Side-chain changes in an antibody Fv designed against an archaeal Nmd3 domain protein

The starting design was a 225-residue antibody Fv set against a mostly helical face of the Nmd3 N-terminal domain-containing protein from a Candidatus Woesearchaeota archaeon. Every structure and every effect on binding described here came from computation, and none was measured.

Target sequence, possibly one domain of the protein: MQKQHNAEYFEAIIQIRPLNKEVIEYVFDLIKKRRDVFVSKTNFEKYGCDIYISDQRYAKSIGKRLKARFKGGILKKSMKLHSYSRIKSKKIYRVTICFRYENENQKDL

Starting design: VH: EVQLQESGPSLVKPSQTLSLTCSVTGVSDTDEDENWIRKFPGNKFEYMGYIFYDGTTYYNPSLKSRISFTRDTSKNQFYLKLNSVTTEDTATYYCAINTDMIWGAGTTVTVSS VL: DVVMTQSPVSLPVSLGDQASISCRSSQSLLYFGIFVYLHWFLQKPGQSPKLLIYKNLNFTSGVPDRFSGSGSGTDFTFKISRVEAEDLGVYFCFQVQHPPETFGGGTKLEIK

Here is the predicted structure of the unmutated complex.
Amino acid sequence: MQKQHNAEYFEAIIQIRPLNKEVIEYVFDLIKKRRDVFVSKTNFEKYGCDIYISDQRYAKSIGKRLKARFKGGILKKSMKLHSYSRIKSKKIYRVTICFRYENENQKDL
Amino acid sequence: EVQLQESGPSLVKPSQTLSLTCSVTGVSDTDEDENWIRKFPGNKFEYMGYIFYDGTTYYNPSLKSRISFTRDTSKNQFYLKLNSVTTEDTATYYCAINTDMIWGAGTTVTVSS
Amino acid sequence: DVVMTQSPVSLPVSLGDQASISCRSSQSLLYFGIFVYLHWFLQKPGQSPKLLIYKNLNFTSGVPDRFSGSGSGTDFTFKISRVEAEDLGVYFCFQVQHPPETFGGGTKLEIK
């Protein structure tokens, strides 16, 4: 790897709202297929799951796949300032991809 | 109604390159994971690798220096090239989209002089 | 490479019998403590392989409810509660947790 990262390094957060095993599993399936991308942290809460990954470009791609796979889901993308690089004289951003999917294809209505 | 069909030579001589084509019909989507698997005599399967929807590739390390995958999304086709074949490469070759969903019928390739 | 060991190699049954097929992996197939990356598929003579169960507990469309999968970690079992003629063929387990992905050697389900 030309970049050096510690295990806590991340460039993006994929948020799944609310908790949904099928949606979360699909995200992990996609991450596993990219051998050069890792998950640095996960948070599981009553309201949802946050998945921190090392590649923001790939996180955006996962968002598009989620929208296509889970019809009726709502995708929201935002950028948050993470830091300022004095060496590069530029702001360093992290991407948050939030996917909200409240219809679970369940028969209870 | 999704169908995969492998095509290519049934006989290849040692040291040559094996080239196979997988044609996908009934689906116009080029975003599928595109996989190659082979089955040796004696019911032994070997996963050869995949092209992911974003163009990244994975090759089984046992084949890594000899194998390459490519695709042509305009034709709904993806391809296998295996260099420097030996008799040990004699197998039935399968293509699959999403290895856990749909397989082709397979094509038997014999490597013999 | 992860070694997948299936047993038995051949399983002769009568129609209506229960069938049980074992698959053992040389390494755990658990991912993040919750996902199990093991698949089961069936190949009948002259046919394409057909996925039956993916990720241990998820059935593909059209799979009868008499099929079940169980186990975790390294030891997995595929069961058919009442074997029918359409179930005959060779069953394979397939791990997708650890590259390179590897297959079991197969279990032939056949009539006594």
């Amino acid at each position: 790897m030309q970049k050096q990262h510690n295990a806590e390094y991340f460039e993006a957060i994929i948020q799944i709202r609310p908790l949904n095993k099928e949606v979360i599993e699909y995200v992990f399936d996609l991450i596993k297929k990219r051998r050069d991308v890792f998950v640095s942290k996960t948070n599981f809460e009553k309201y949802g799951c946050d998945i921190y990954i090392s590649d923001q470009r790939y996180a955006k791609s996962i968002g598009k796949r989620l929208k296509a796979r889970f019809k009726g889901g709502i995708l929201k993308k935002s950028m948050k300032l993470h830091s300022y690089s004095r060496i590069k004289s530029k702001k360093i951003y992290r991407v948050t991809i939030c996917f909200r999917y409240e219809n679970e294809n369940q028969k209870d209505l | 109604e999704v169908q995969l069909q492998e095509s290519g030579p049934s006989l290849v001589k040692p040291s040559q390159t094996l080239s196979l084509t997988c044609s996908v019909t009934g689906v116009s989507d080029t975003d599928e994971d595109e996989n190659w698997i082979r089955k040796f005599p004696g019911n032994k399967f070997e996963y050869m690798g995949y092209i992911f929807y974003d163009g990244t590739t994975y090759y089984n390390p046992s084949l890594k220096s000899r194998i390459s995958f490519t695709r042509d999304t305009s034709k709904n086709q993806f391809y296998l090239k295996l260099n420097s074949v030996t008799t040990e490469d004699t197998a039935t070759y399968y293509c699959a989209i999403n290895t856990d969903m749909i397989w082709g019928a397979g094509t038997t390739v014999t490597v013999s002089s | 490479d992860v070694v997948m060991t299936q047993s038995p190699v051949s399983l002769p049954v009568s129609l209506g019998d229960q069938a049980s097929i074992s698959c053992r992996s040389s390494q755990s197939l658990l991912y993040f403590g919750i996902f199990v990356y093991l698949h089961w598929f069936l190949q009948k003579p002259g046919q394409s392989p057909k996925l039956l169960i993916y990720k241990n507990l998820n059935f593909t469309s059209g799979v009868p409810d008499r099929f079940s999968g169980s186990g975790s970690g390294t030891d997995f079992t595929f069961k058919i509660s009442r074997v029918e003629a359409e179930d005959l063929g060779v069953y394979f387990c397939f791990q997708v947790q650890h590259p390179p992905e590897t297959f079991g050697g197969g279990t032939k389900l056949e009539i006594k």

Binder residues are marked HC for the heavy chain or LC for the light chain, and numbering is sequential along each chain.

In the starting model, the heavy chain covered a basic stretch of the target. HC D33 formed a salt bridge with target K33, and HC D54 formed one with target R34. Around them, the CDR-H2 aromatics HC Y50, F52, Y53 and Y58 lay against target L30, K33, R34, R35, Y58 and R65.

In CDR-L1, LC Y31, F32 and F35 gathered around target F28, while LC Y37 hydrogen-bonded to target D29, which also paired with LC K55 of CDR-L2. From CDR-L3, LC Q97 hydrogen-bonded to target K32 and LC E101 made a salt bridge with target R35.

1. LC F32Q was predicted to stabilize the complex and became the running best. The phenylalanine in CDR-L1 had rested on target F28 and V39. Glutamine kept both contacts and added a hydrogen bond to target T42. Its methylenes probably supplied enough nonpolar surface, while its amide suited the polar edge of the patch.

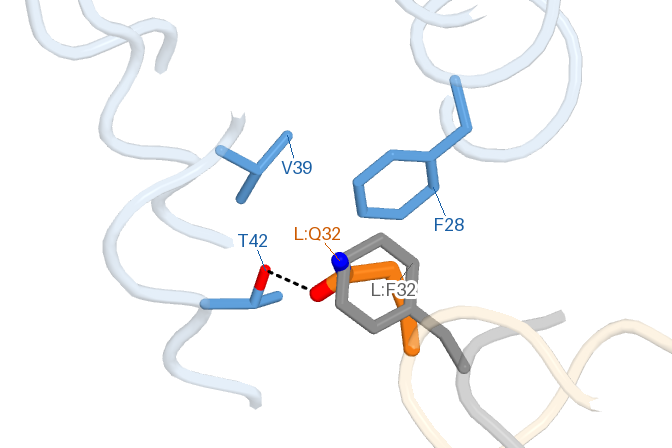
LC F32Q beside target F28, V39 and T42, with the old side chain in gray, the new one in orange and target residues in blue. These views use one predicted model apiece and draw its polar contacts as dashes; only those that persist from model to model count as bonds in the text.

2. LC Q32R came out behind in the prediction, so the glutamine stayed. Arginine still reached target F28 and V39 but gave up the hydrogen bond to T42. A few contacts shifted elsewhere too, but the result supported the idea that this bond set glutamine apart from both phenylalanine and arginine.

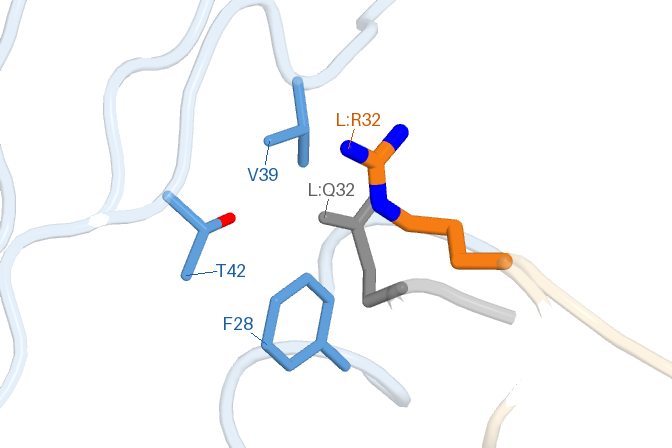
LC Q32R with target F28, V39 and T42.

3. HC T56K left the prediction about level and was not kept. Both side chains lay against target R34 from CDR-H2, but lysine brought a positive charge close to the arginine. New contacts nearby, including a hydrogen bond from HC Y58 to the backbone of target R35, may have offset the repulsion.

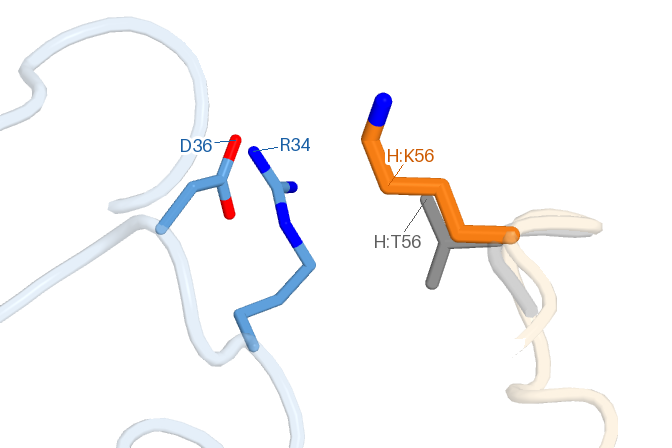
HC T56K near target R34 and D36.

4. LC P99F made no real difference to predicted binding, and the proline stayed. In the running best, this CDR-L3 proline had no consistent contact, whereas phenylalanine leaned on target R35. HC Y58 also gained contacts with target R34, R35 and D36. The contacts did not explain why these additions brought no benefit.

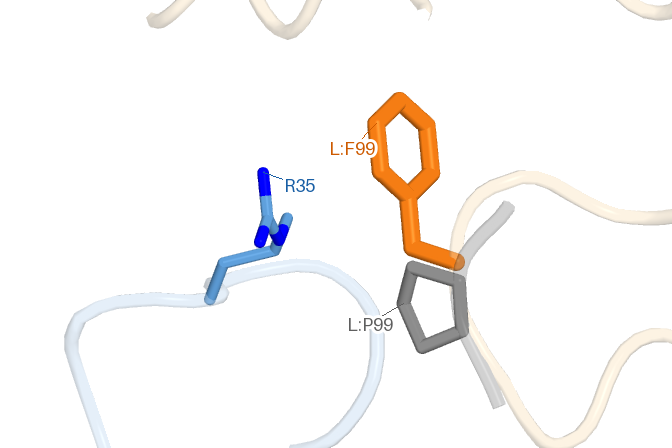
LC P99F next to target R35.

5. LC Q97E tied with the running best in the prediction and was set aside. The backbone hydrogen bond to target K32 survived, and the side-chain hydrogen bond became a salt bridge. A carboxylate costs more to strip of water than an amide, which may have cancelled the added attraction.

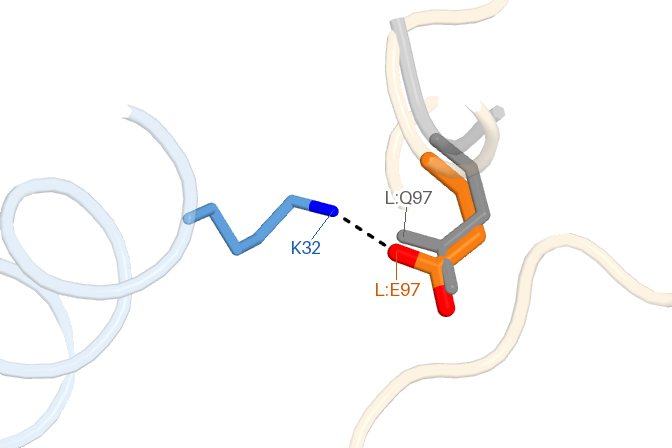
LC Q97E with target K32.

6. HC Y58S gave an equivalent predicted binder and was not carried forward. The tyrosine had lain against target R35, and serine hydrogen-bonded to that arginine instead. A small polar contact could apparently stand in for the ring at this edge of CDR-H2.

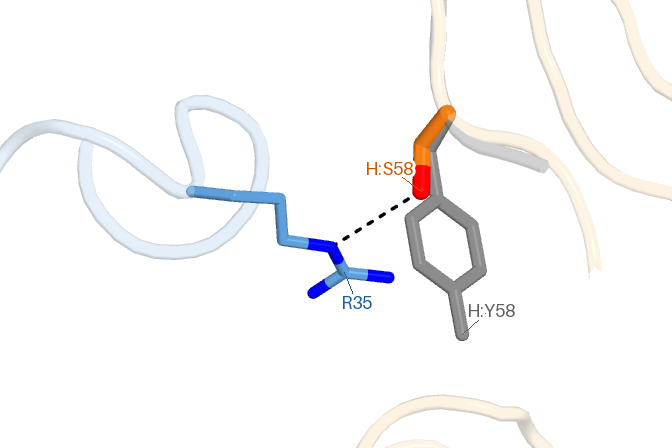
HC Y58S beside target R35.

7. With HC F52L, predicted stability hardly moved, so phenylalanine was retained. Its ring had touched target L30, K33, R34 and Y58, while leucine reached only K33 and R34. Several hydrogen bonds rearranged elsewhere. A branched hydrophobic side chain seemed sufficient to cover the aliphatic stems of those two basic residues.

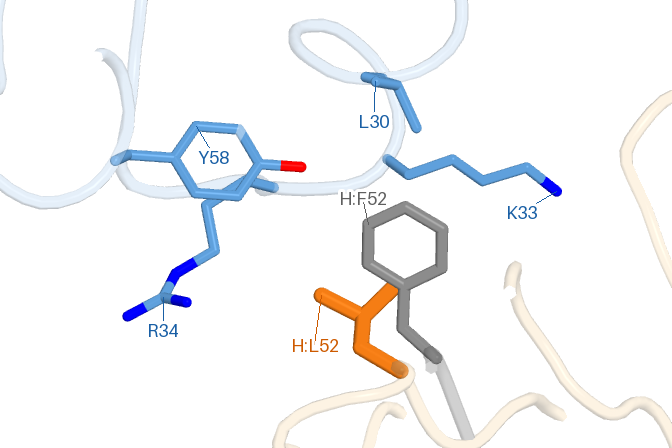
HC F52L among target L30, K33, R34 and Y58.

8. LC Y31A was predicted to destabilize the complex and was dropped. The CDR-L1 tyrosine had spanned target F28 and K32, and alanine made no lasting contact with the target. A methyl group was presumably too short to replace a ring that met both an aromatic neighbor and a lysine stem.

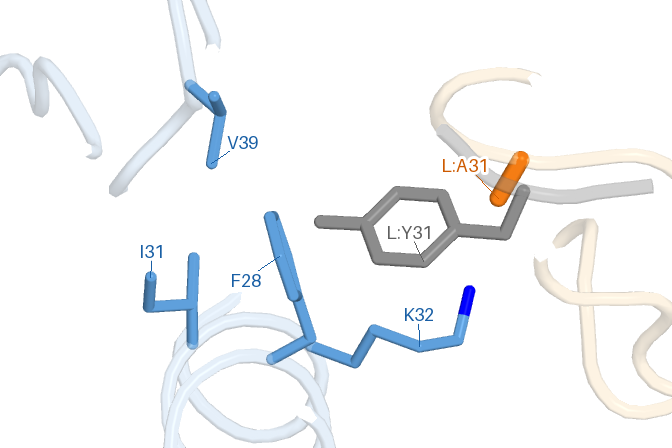
LC Y31A with target F28, I31, K32 and V39.

9. LC Y31V was a poorer predicted binder, and tyrosine again stayed. Valine also lost the contacts with target F28 and K32, and a new backbone hydrogen bond from LC V96 to target K32 did not make up the difference. Together with alanine, this suggested that the position needed reach and a broad face as well as hydrophobicity.

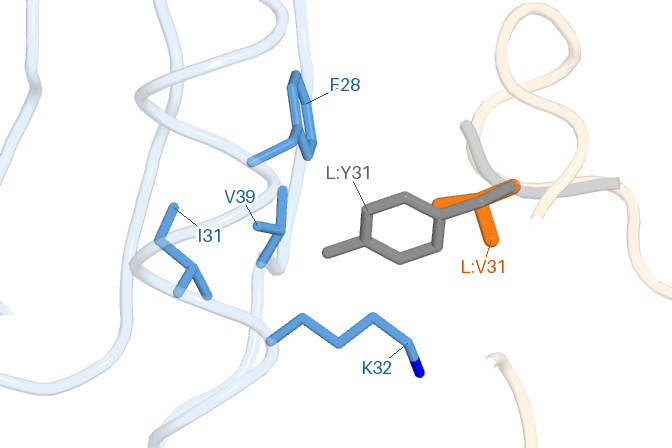
LC Y31V with target F28, I31, K32 and V39.

10. LC Y37R fell behind the running best in the prediction and was discarded. Arginine kept the contact with target K32 and replaced tyrosine's hydrogen bond to target D29 with a salt bridge. Meanwhile, LC K55 lost a salt bridge that it made to target E25 in the running best. A second cation may have competed with that lysine at a small acidic patch.

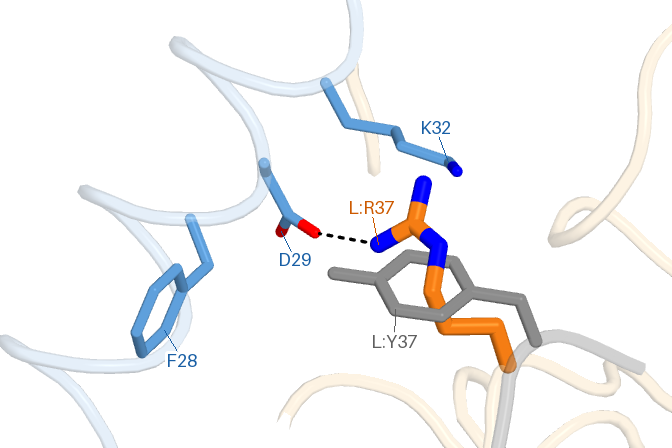
LC Y37R near target F28, D29 and K32.

11. HC F52M lowered the predicted stability of the complex and was not kept. Methionine held on to target K33, R34 and Y58 but lost L30, while HC D31 and D33 gained polar contacts with target R65. Leucine had lost target L30 without penalty, so the contacts alone did not explain this. Methionine's greater flexibility was one possible cost.

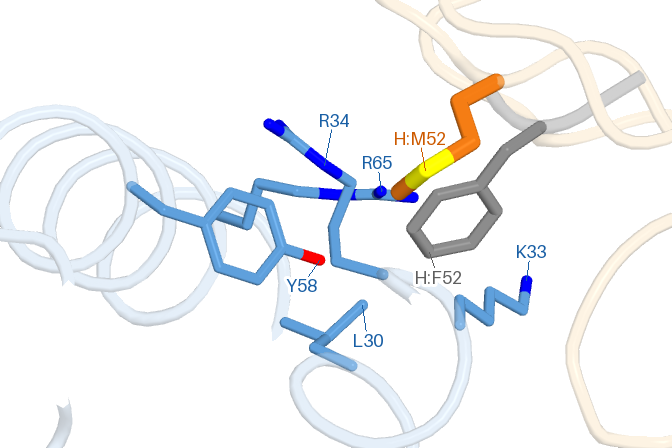
HC F52M among target L30, K33, R34, Y58 and R65.

12. HC F52S came out far behind in the prediction and was rejected. The complex could not be modelled reliably, so there were no new contacts to interpret. Serine probably removed too much of the nonpolar bulk that phenylalanine, leucine and methionine had all placed against target K33 and R34.

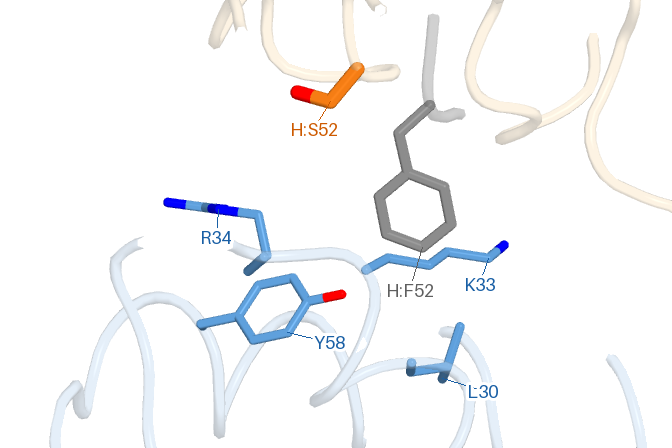
HC F52S with target L30, K33, R34 and Y58.

13. HC Y50D made a poorer predicted binder, leaving the running best as it was. Tyrosine had lain along target K33 and hydrogen-bonded to its backbone, and aspartate exchanged both contacts for a salt bridge. HC F52 also lost target L30, and LC Q97 lost a hydrogen bond to target K32. Since HC D33 had paired with target K33 from the start, another acid probably offered less than the ring had.

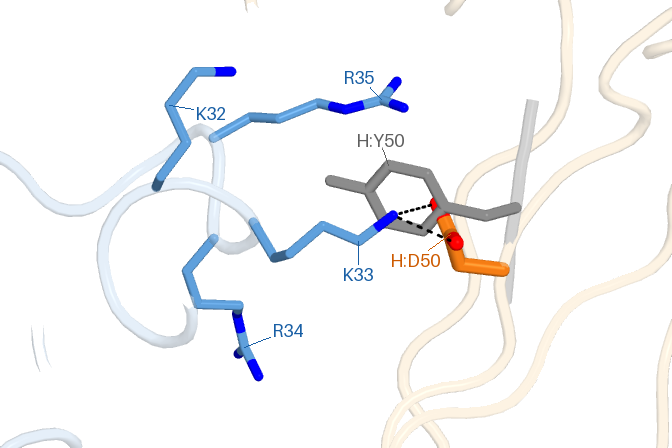
HC Y50D beside target K32, K33, R34 and R35.

14. LC F35V came out ahead in the prediction and joined LC F32Q in the running best. Phenylalanine had touched target I24, E25 and F28, and valine kept only the last two. However, the neighboring LC I34 gained a contact with target F28. The smaller side chain may have let CDR-L1 settle more comfortably against the helix.

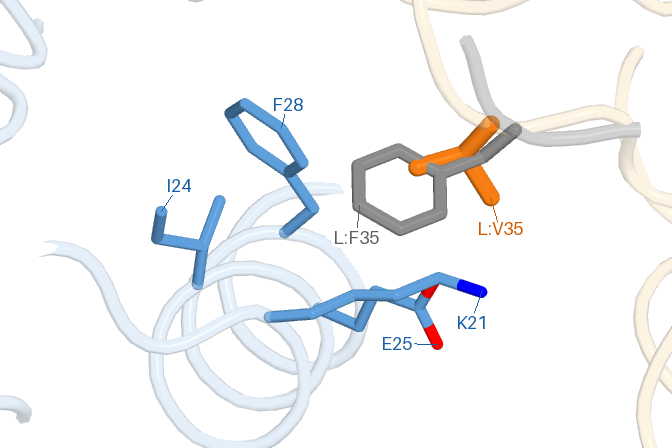
LC F35V with target K21, I24, E25 and F28.

15. LC I34F gave a better predicted binder and was carried forward. Isoleucine had contacted target F28 and F44. Phenylalanine kept both and extended along the helix to target K21, I24 and E25. This broader coverage of nonpolar surface apparently outweighed two lost contacts, those of LC V35 with target F28 and HC T99 with target D29. The ring may have used room freed in the previous trial, although it was never tried without that change.

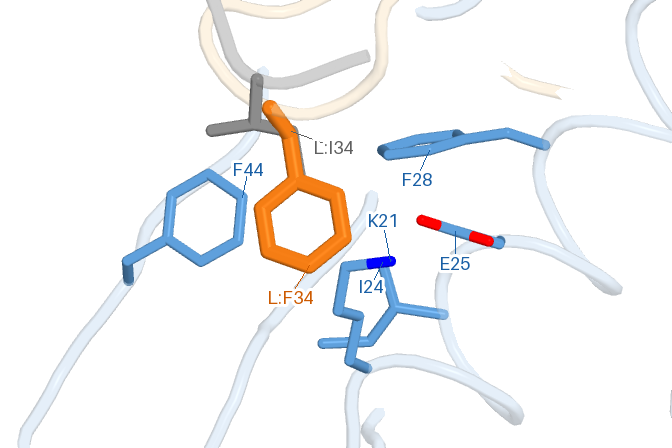
LC I34F among target K21, I24, E25, F28 and F44.

16. HC Y53F was predicted to neither stabilize nor destabilize the complex, and tyrosine stayed. Removing the hydroxyl cost the hydrogen bond to target S61, but the ring still rested on target R65. That bond seemed to contribute little, perhaps because water could serve the serine equally well.

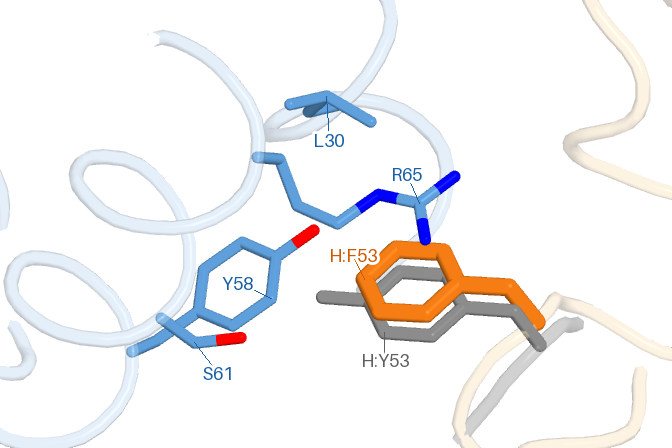
HC Y53F near target L30, Y58, S61 and R65.

17. LC P99Y finished level in the prediction and was not adopted. By now the proline itself touched target R35, and tyrosine did the same, while HC T99 regained its contact with target D29. As with phenylalanine earlier, there appeared to be room for a ring but little to gain from one.

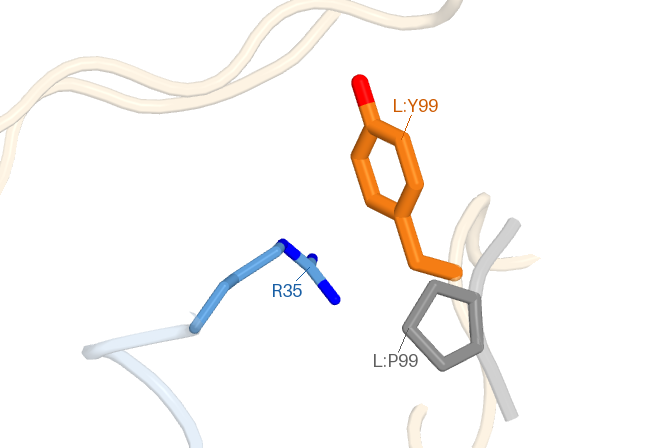
LC P99Y next to target R35.

18. LC V96T left predicted binding essentially unchanged, so valine was retained. Both side chains only grazed target K32 from CDR-L3, and a new contact between HC T30 and target R69 brought no evident benefit. The side chain was probably too peripheral for a swap of methyl for hydroxyl to matter.

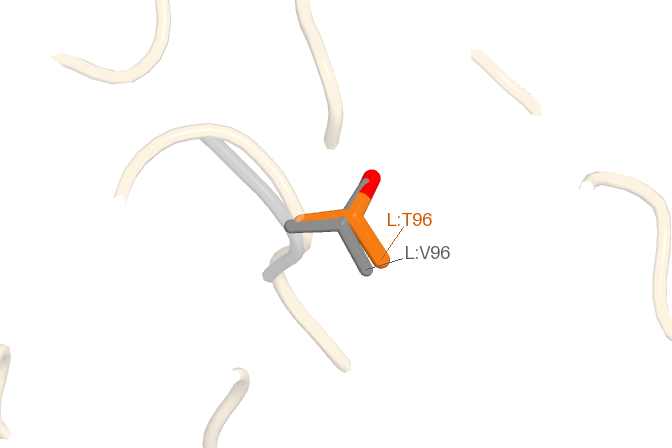
LC V96T, with no target residue near enough to be drawn.

The best design overall came from trial 15 and carried LC F32Q, I34F and F35V, all in CDR-L1. It was a far better predicted binder than the start, and its interface was modelled with confidence.

Final design: VH: EVQLQESGPSLVKPSQTLSLTCSVTGVSDTDEDENWIRKFPGNKFEYMGYIFYDGTTYYNPSLKSRISFTRDTSKNQFYLKLNSVTTEDTATYYCAINTDMIWGAGTTVTVSS VL: DVVMTQSPVSLPVSLGDQASISCRSSQSLLYQGFVVYLHWFLQKPGQSPKLLIYKNLNFTSGVPDRFSGSGSGTDFTFKISRVEAEDLGVYFCFQVQHPPETFGGGTKLEIK

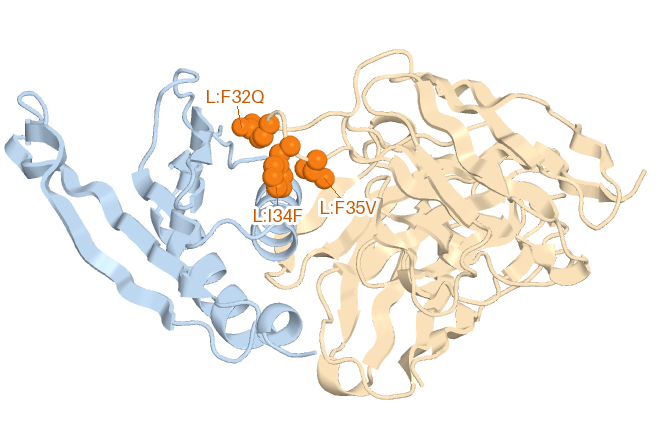
The whole final complex, with the target in pale blue, the binder in pale orange and the side chains that differ from the start as orange spheres.

Against this target, the predictions favored close coverage of the nonpolar patch around target I24, F28, V39 and F44. That meant a large ring at LC 31, a glutamine at LC 32 that could also reach target T42, and a phenylalanine at LC 34 beside a compact valine at LC 35. At the adjoining acidic patch, they favored tyrosine at LC 37 for target D29, with LC K55 bridging target E25 and D29.

Along the target's basic stretch, the predictions favored covering the side-chain stems, with tyrosine at HC 50 and phenylalanine or leucine at HC 52. In the final model, HC D33, HC D54, LC E101 and HC E32 paired with target K33, R34, R35 and R65 respectively, though no trial tested those acids. HC 53, 56 and 58 and LC 96, 97 and 99 tolerated the changes tried without improving.

The changes to avoid, according to the predictions, were small side chains at LC 31, arginine at LC 32, and methionine or especially serine at HC 52. Trading a well-seated tyrosine for a salt bridge was also disfavored at both LC 37 and HC 50, even on a surface as charged as this one.